# A nanobody against a DUF4878 domain-containing protein

The starting nanobody sat across a largely helical face of the target, a DUF4878 domain-containing protein from the FCB group.

Target sequence: MRSPVALRGRLAVPAVILALLAGCGGSDGASGAVKEFAEAMSDSSYQQAWDLLTPESQDWFDSTATVLHRFGWTESEQAVTELMGGMTEEEFLSLTGRDIFTRMVGDAEDVHNLSTSIRSVSYPDSLVGVVVVRTEDGPQEIIVRKIGGEWRIDLTSLIPPVRGG

Starting nanobody: QVQLVESGGGLVQAGGSLRLSCAASGFNPRVSVVHWYRQAPGKEREWVAAILPFFGVTHYADSVKGRFTISRDNAKNTVYLQMNSLKPEDTAVYYCNVEAFINARTVIFYWGQGTQVTVSS

Backbone model:
């Protein structure tokens, strides 16, 4: 039974138009990538989910790990704990971009429900899909990019804003 | 072409405050670390502070901890250095340095021209 607060009172009037466009997009397209990603996350198949990310998204996480390691455990411990939960120094020293992705994205409730939360798909051009999903905070856009014939999730637009230093 | 412009330097009495700015243009890195460095006359350039690309993670040299605060405004593509409780030893040219990641293994560094900070006793 759903809470009345979960309803934003918005109907997706463009859904008819988007359905017509999605019929031209082939079998799975951008929404298929989002569904595969959600299934991989639900199965705790984090390598599979990671492989569905754009190279730019992967580089963001890998570069973050590189920077954290360069500053070291003593300087990074407080920020890492606040952002990714507690870890040991041993875990920190072996931290990878995929580990950061897993800790920040893997336990998000909205990620596990993505395949059932898709409200619409649109294609502003042949290489970009916009998948709108329903979340507890309202609709969110997931950018999906076609790279080398594969649709991949672009997480760079979903990275939280920088908190004050 | 990337340009970094520092501003906000000047002459200030000991115990005073200044806020330096580093504004970037022609620059849209997906991941960057922004540093402040300083160089006093006759001394080697020394690292002061850094702000990492996500979550506002910051680091400081021991000589400035508790007095200086680095922050970033991504909307303005600008990084700030708030300098409080200034000492004559803080007198230096302050440089903004951007460490831009092309990918996880490739980094390009960009430097600003510097801004002079003079702390009188």
């Amino acid at each position: 039974m759903r809470s009345p607060v979960a309803l934003r009172g918005r109907l997706a009037v463009p859904a008819v138009i988007l359905a017509l466009l999605a019929g031209c997009g082939g079998s799975d397209g951008a929404s298929g990538a989002v569904k595969e990603f959600a299934e991989a996350m639900s199965d705790s198949s984090y390598q599979q989910a990671w492989d569905l990310l754009t190279p730019e998204s992967q580089d963001w996480f890998d570069s973050t790990a590189t920077v954290l390691h360069r500053f070291g455990w003593t300087e990074s411990e407080q920020a890492v704990t606040e952002l990714m939960g507690g870890m040991t120094e041993e875990e920190f020293l072996s931290l990878t971009g995929r580990d950061i992705f897993t800790r920040m994205v893997g336990d998000a409730e909205d990620v596990h429900n993505l395949s059932t939360s898709i409200r619409s798909v649109s294609y502003p051009d042949s290489l970009v899909g916009v998948v709108v999903v329903r979340t507890e905070d309202g609709p969110q856009e997931i950018i999906v990019r076609k790279i080398g014939g594969e649709w991949r999730i672009d997480l760079t637009s979903l990275i939280p804003p920088v908190r004050g230093g | 072409q990337v340009q970094l412009v520092e501003s906000g330097g000047g002459l200030v009495q000991a115990g005073g405050s200044l806020r330096l700015s580093c504004a970037a243009s022609g620059f849209n890195p997906r991941v960057s670390v922004v540093h402040w460095y300083r160089q006093a006359p006759g001394k080697e350039r020394e690292w002061v502070a850094a702000i990492l690309p996500f979550f506002g993670v910051t680091h400081y040299a021991d000589s400035v901890k508790g007095r200086f605060t680095i922050s970033r405004d991504n909307a303005k593509n600008t990084v700030y250095l708030q300098m409080n409780s200034l000492k004559p030893e803080d007198t230096a040219v302050y440089y903004c340095n951007v460490e831009a990641f092309i990918n996880a293994r490739t980094v390009i560094f960009y430097w600003g021209q510097g801004t002079q900070v003079t702390v009188s006793s």

Numbering is sequential along each chain, and mutations always refer to the binder. All structures here were modeled, so read every effect on binding as a prediction, not a measurement.

The binder's CDR2 lay along a hydrophobic stretch of the target formed by W60, V67, F71, A79, L83 and M104, assisted by V31 and V33 in CDR1 and F101 in CDR3. Binder R30, K65 and E99 made salt bridges to target E56, E75 and R70, respectively.

## Trial 1: V31W, V33W, N103D, A104Y

V31 had rested on target W60 and V33 on target V67, while N103 and A104 grazed the surface near target D59 and S63. Consequence of these mutations: weaker predicted binding. The variant could not be placed reliably, so the cause was uncertain, though tryptophans may have overfilled the valine sites.

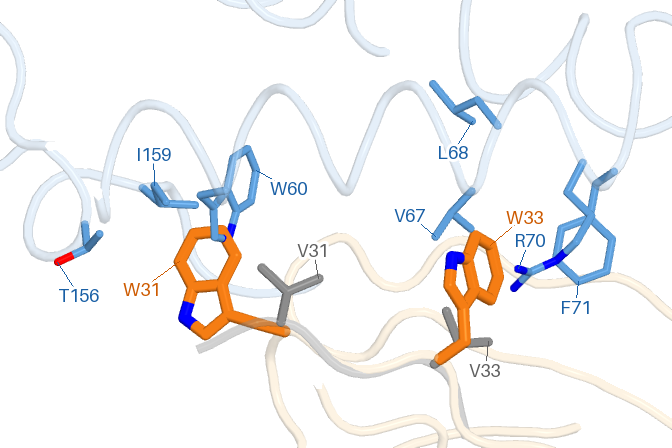
V31W and V33W laid onto the earlier pose near target W60, V67 and F71, with old side chains gray, new ones orange and target residues blue. Throughout, dashed lines are the polar contacts of just the one model drawn; a bond that most other predictions lack is treated as absent in the text.

## Trial 2: R30W

R30 had formed the salt bridge to target E56. With R30W in place, the binder was predicted to bind about as well, and the starting design stayed. The pose shifted and the tryptophan met target W60 and P160, perhaps trading an ion pair for hydrophobic contact of similar worth.

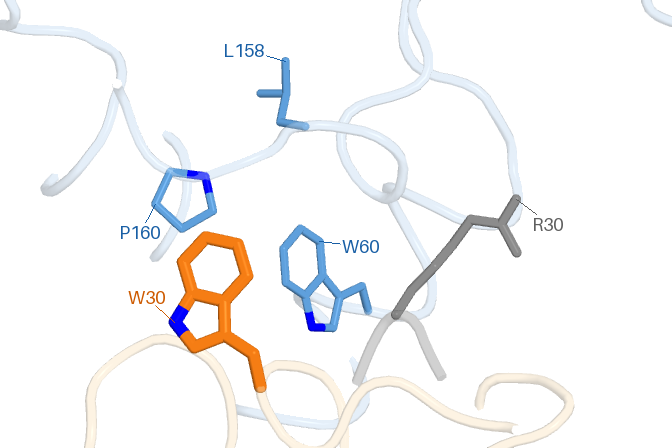
R30W near target W60, L158 and P160, with the old binder laid onto the new pose.

## Trial 3: F54E

F54, in CDR2, had leaned against target W60. The thing to know about F54E is that it greatly strengthened the predicted interaction, giving a new running best.

The glutamate still touched target W60, but the binder moved. Its V33 gained target F71, and its F55 gained target L68 and A79. Binder W47 left target F71, while binder H59 and K65 lost their contacts with target E75. With no new salt bridge at position 54, the benefit probably came from reseating the neighboring hydrophobic residues.

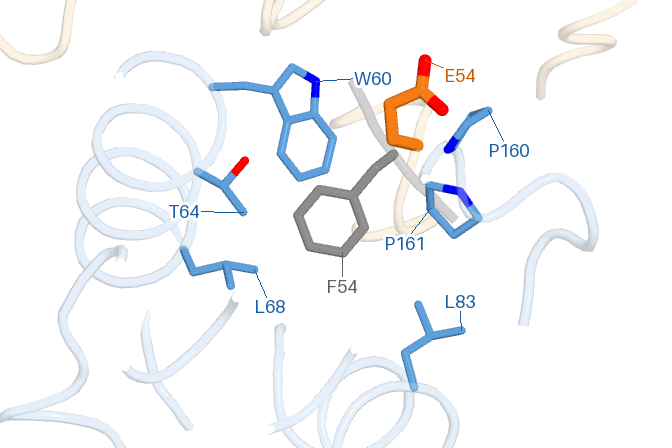
F54E with target W60, T64, L68, L83, P160 and P161.

## Trial 4: A50I, F55V

A50 had only brushed target F71, whereas F55 nestled among target T64, L68, A79, L83, M84 and M104. Consequence of the pair: much weaker predicted binding. No dependable pose emerged. Valine was probably too short to fill the phenylalanine's pocket, although crowding from A50I could also have contributed.

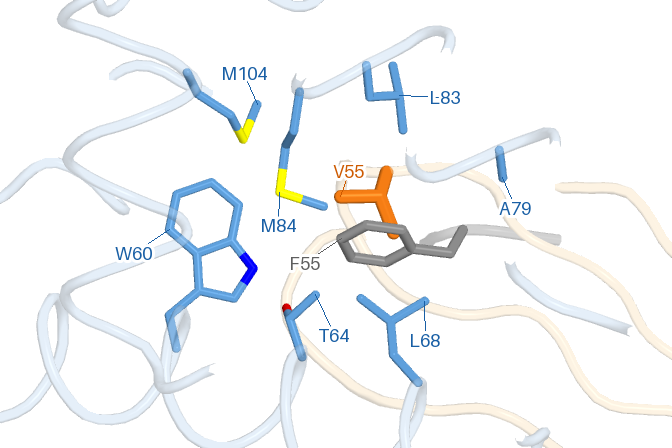
F55V with target T64, L68, A79, L83, M84 and M104.

## Trial 5: V34A, L52F

V34 had made no lasting contact, and L52 lay against target V67, L68 and F71. With both mutations, the binder was predicted to bind better and became the running best. F52 kept those partners and added target T64, suggesting that the ring covered this hydrophobic patch more fully. A34 stayed out of contact, but an indirect contribution could not be excluded.

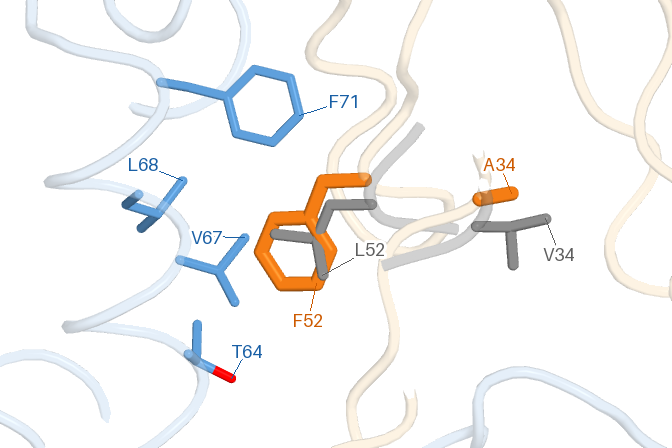
L52F and V34A with target T64, V67, L68 and F71.

## Trial 6: S32I, E54I

S32 had skimmed target V162, and E54 touched target W60. These mutations sharply weakened the predicted interaction, and the model gave no trustworthy placement. Restoring a hydrophobic residue at 54 may have undone the earlier reseating, but S32I could equally have been responsible.

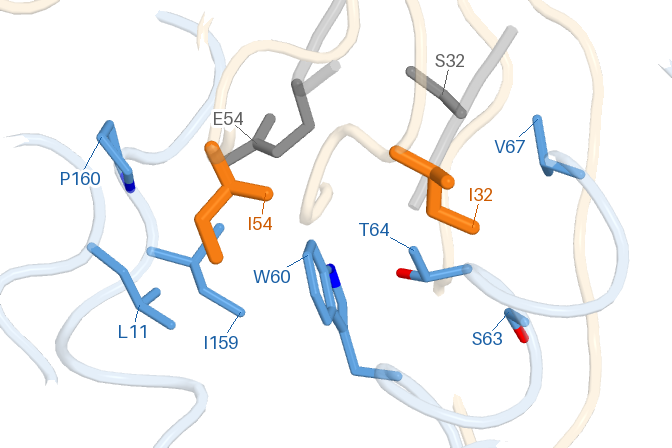
E54I and S32I near target W60, S63, T64, I159 and P160.

## Trial 7: V31P, P53I, A104P, F109N

V31 had contacted target W60 and S63, and P53 grazed target V162. A104 touched target D62 and hydrogen-bonded through its backbone to target S63, while F109 had no steady partner. Consequence of the set: stronger predicted binding, and all four were carried into the running best.

P31 kept the valine's contacts, I53 settled against target R163, and N109 stayed clear. P104 retained target D62 but lost the hydrogen bond. The prolines may have stiffened their loops while isoleucine added contact, though no mutation was tested alone.

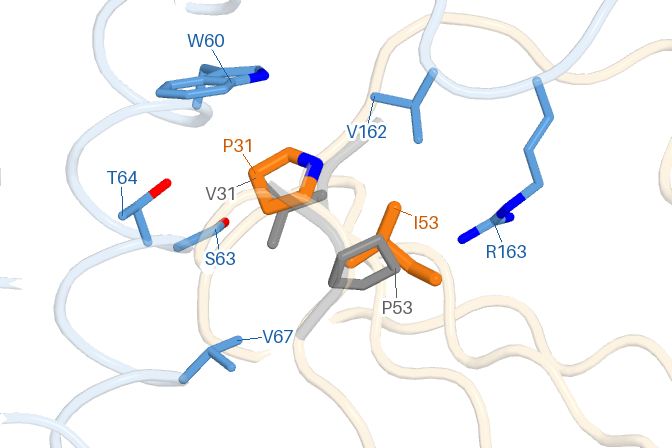
V31P and P53I with target W60, S63, V162 and R163.

## Trial 8: G26S, F27Y, E54R, V57Q

G26 and F27 had brushed target G165 and R163. E54 by now rested on target V162, and V57 on target F71, E75 and S76. With these mutations, the binder was expected to bind far worse.

R54 hydrogen-bonded to target W60, S63 and T64, and Q57 to target S76. However, binder A50 lost target F71, binder F55 lost target A79, and binder H59 lost its hydrogen bond to target E75. The new polar contacts apparently could not offset the disturbed CDR2 fit.

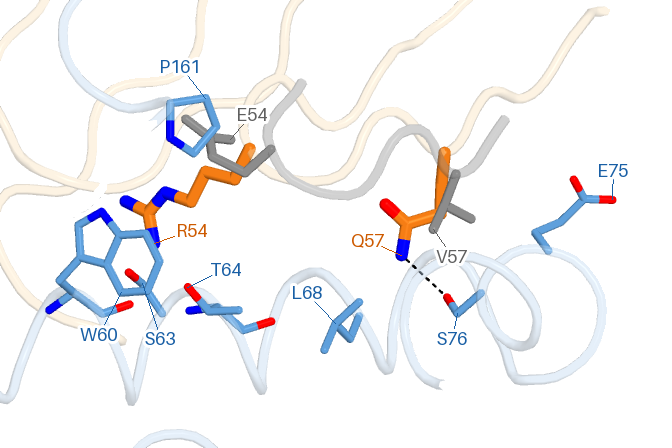
V57Q and E54R with target W60, S63, T64, E75 and S76.

## Trial 9: F27N, R30K, S32G, F52L

F27 and S32 had lightly touched target R163, and R30 target W60. F52 spanned target T64, V67, L68 and F71. The combination weakened the predicted interaction. L52 no longer reached target T64, binder F55 lost target L68, and N27 and G32 fell out of contact. This supported phenylalanine at 52, although the CDR1 mutations might have shared the blame.

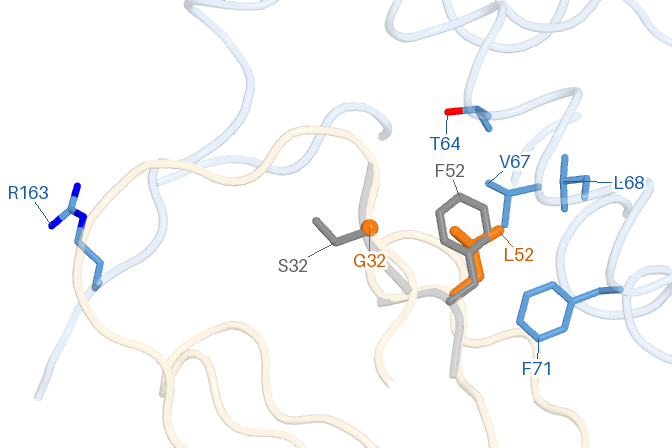
F52L and S32G with target T64, V67, L68, F71 and R163.

## Trial 10: R30S, P31L, V33L, P104R

R30 had grazed target W60, and P31 sat against target W60 and S63. V33 touched target V67 and F71, and P104 target D62. Consequence of these mutations: a large drop in predicted binding.

S30 and R104 made backbone hydrogen bonds, and L31 added target T64. Yet L33 lost target V67, binder F55 lost target L68 and A79 while gaining W60, and binder F101 left target S63. The bulkier leucines may have pushed the central contacts out of alignment.

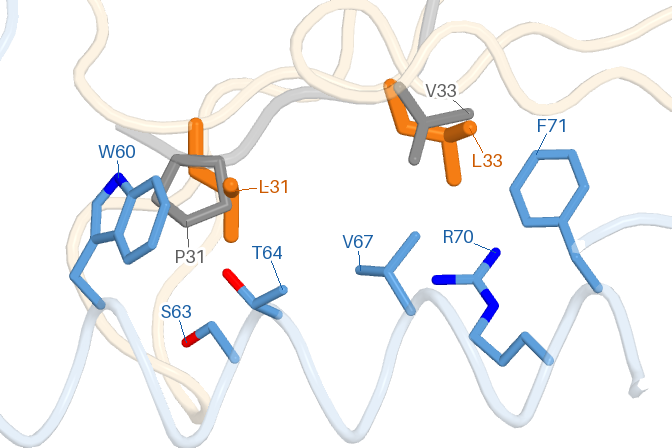
P31L and V33L with target W60, S63, T64, V67 and F71.

## Trial 11: P29S, E54M, T58E, N103D

P29 had skimmed target W60, T156 and I159 through P161, and T58 target F71 and E75. E54 rested on target V162, and N103 on target D59. With this set, the binder was predicted to bind much worse.

The pose moved, with M54 meeting target W60, F61 and I159, and binder R30 engaging target W60 and T156. Binder P31 lost both its partners, and binder F55 lost target L68. Methionine may have drawn the loop into a poorer position, and the new acids risked repulsion from target E75 and D59.

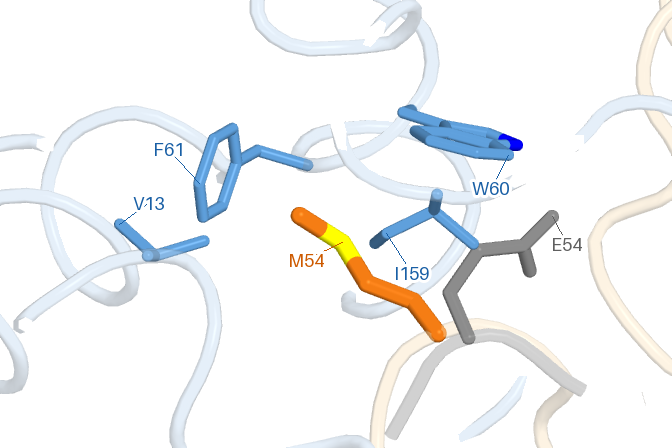
E54M near target W60, F61 and I159, with the old binder laid onto the new pose.

## Trial 12: T58R

T58 had made only glancing contact with target F71 and E75. T58R left the predicted interaction essentially unchanged and was not kept. Arginine remained just as peripheral, forming no salt bridge despite the nearby acid.

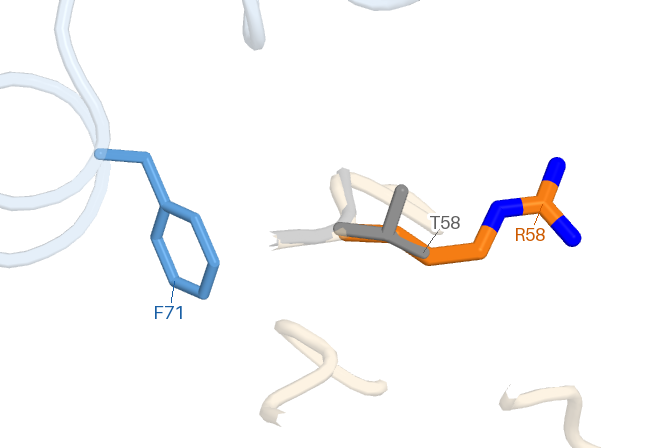
T58R beside target F71.

## Trial 13: G26A, F52I, I53E, V57I

G26 had brushed target G165, and I53 leaned on target R163. F52 covered target T64, V67, L68 and F71, and V57 touched target F71, E75 and S76. Consequence of the four: far weaker predicted binding.

I57 added target A79, but I52 lost target T64, and E53 merely grazed target V162 instead of pairing with target R163. Thinner contact at 52 and 53 was a plausible cause.

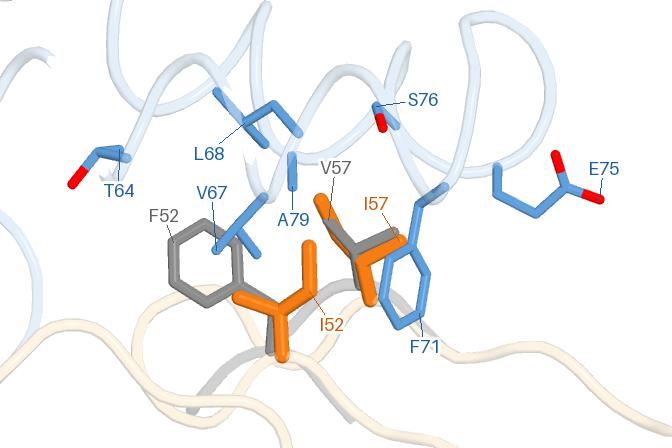
V57I and F52I with target T64, V67, L68, F71 and A79.

## Trial 14: E54D, V57P

E54 had contacted target V162, and V57 target F71, E75 and S76. With both mutations, the binder was expected to bind about the same, so the running best stood. D54 lightly touched target W60 and V162, P57 kept the valine's partners, and binder H59 moved its hydrogen bond from target E75 to the backbone of target F71. Retaining an acid and a compact side chain probably preserved the fit.

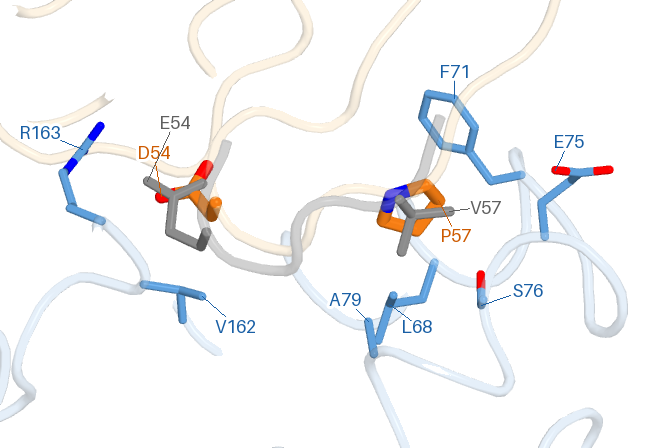
V57P and E54D with target F71, E75, S76 and V162.

## Trial 15: P29N, R105D

P29 had lain loosely by target W60, T156 and I159 through P161, while R105 had no steady contact. The pair made little difference to predicted binding and was not kept. N29 hydrogen-bonded to the backbone of target T156 and I159 and touched target P161, and D105 stayed clear. The added contacts did not explain the flat result.

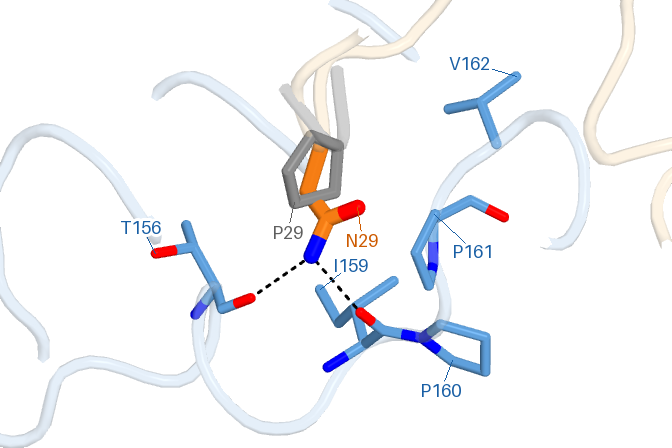
P29N with target T156, I159, P160 and P161.

## Trial 16: V33Y

V33 had fitted against target V67 and F71. Consequence of V33Y: much weaker predicted binding. Tyrosine kept only target F71, and binder H59 lost its hydrogen bond to target E75, although binder F101 gained target R70. This lone mutation suggested that the site had little room, consistent with the earlier variants carrying tryptophan or leucine there.

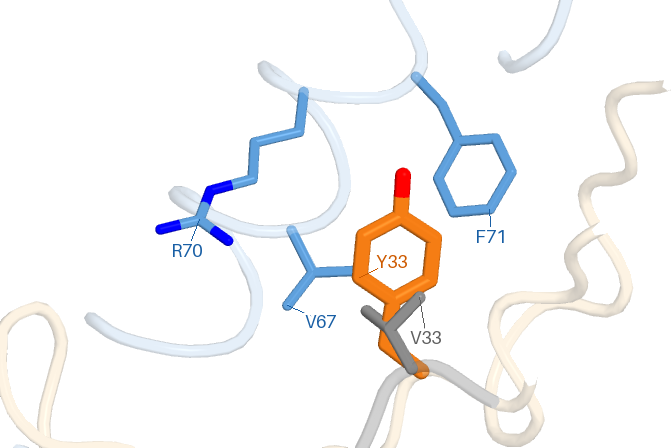
V33Y with target V67, R70 and F71.

## Trial 17: A100I, I102L

A100 had no lasting partner, and I102 grazed target D59 and S63. With these mutations, predicted binding stayed about level, and neither was kept. Their contacts were unchanged, probably because both side chains lay outside the main interface.

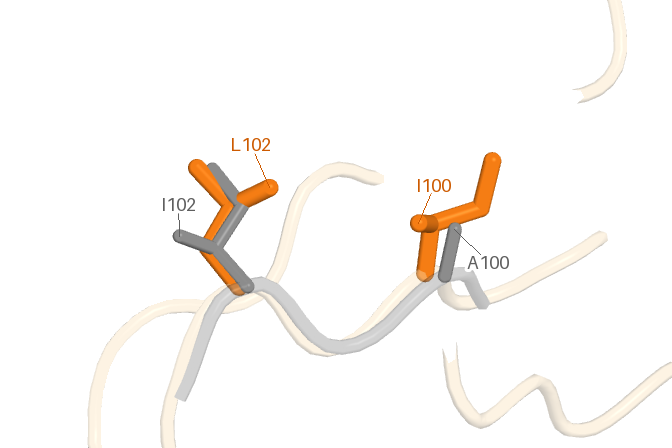
I102L and A100I, with no target residue close enough to be drawn.

## What the target wants from a binder

The overall best came from trial 7 and was predicted to bind far better than the start, with a confidently modeled interface. It carried V31P, V34A, L52F, P53I, F54E, A104P and F109N.

Final nanobody: QVQLVESGGGLVQAGGSLRLSCAASGFNPRPSVAHWYRQAPGKEREWVAAIFIEFGVTHYADSVKGRFTISRDNAKNTVYLQMNSLKPEDTAVYYCNVEAFINPRTVINYWGQGTQVTVSS

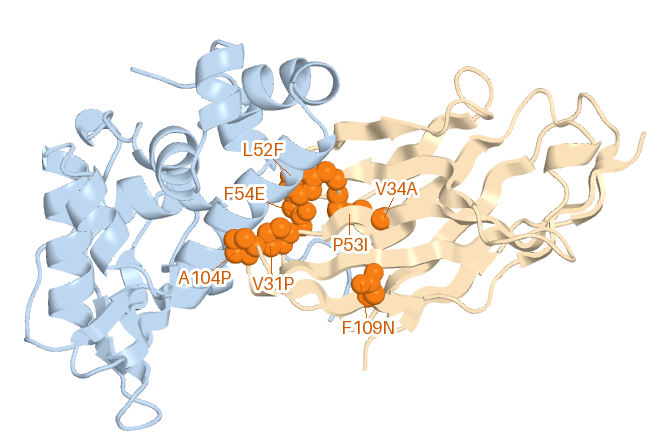
The whole final complex, with the target pale blue, the binder pale orange and side chains that differ from the start as orange spheres.

The predictions favored two aromatic anchors in the binder's CDR2: F52 across target T64, V67, L68 and F71, and F55 in the pocket lined by target L68, A79, L83, M84 and M104. They favored an acid at binder position 54 and compact side chains nearby: proline at 31, valine at 33, and valine or proline at 57. Binder I53, H59, E99 and F101 added support against target R163, E75, R70 and V67, respectively, though their individual worth was untested. Binder positions 58, 100, 102 and 105 tolerated the substitutions tried.

The clearest thing to avoid was bulk at binder position 33. Smaller residues at 52 or 55, and isoleucine, methionine or arginine at 54, also accompanied predicted losses, always alongside other mutations. Overall, the models favored keeping the hydrophobic anchors seated over adding hydrogen bonds around them.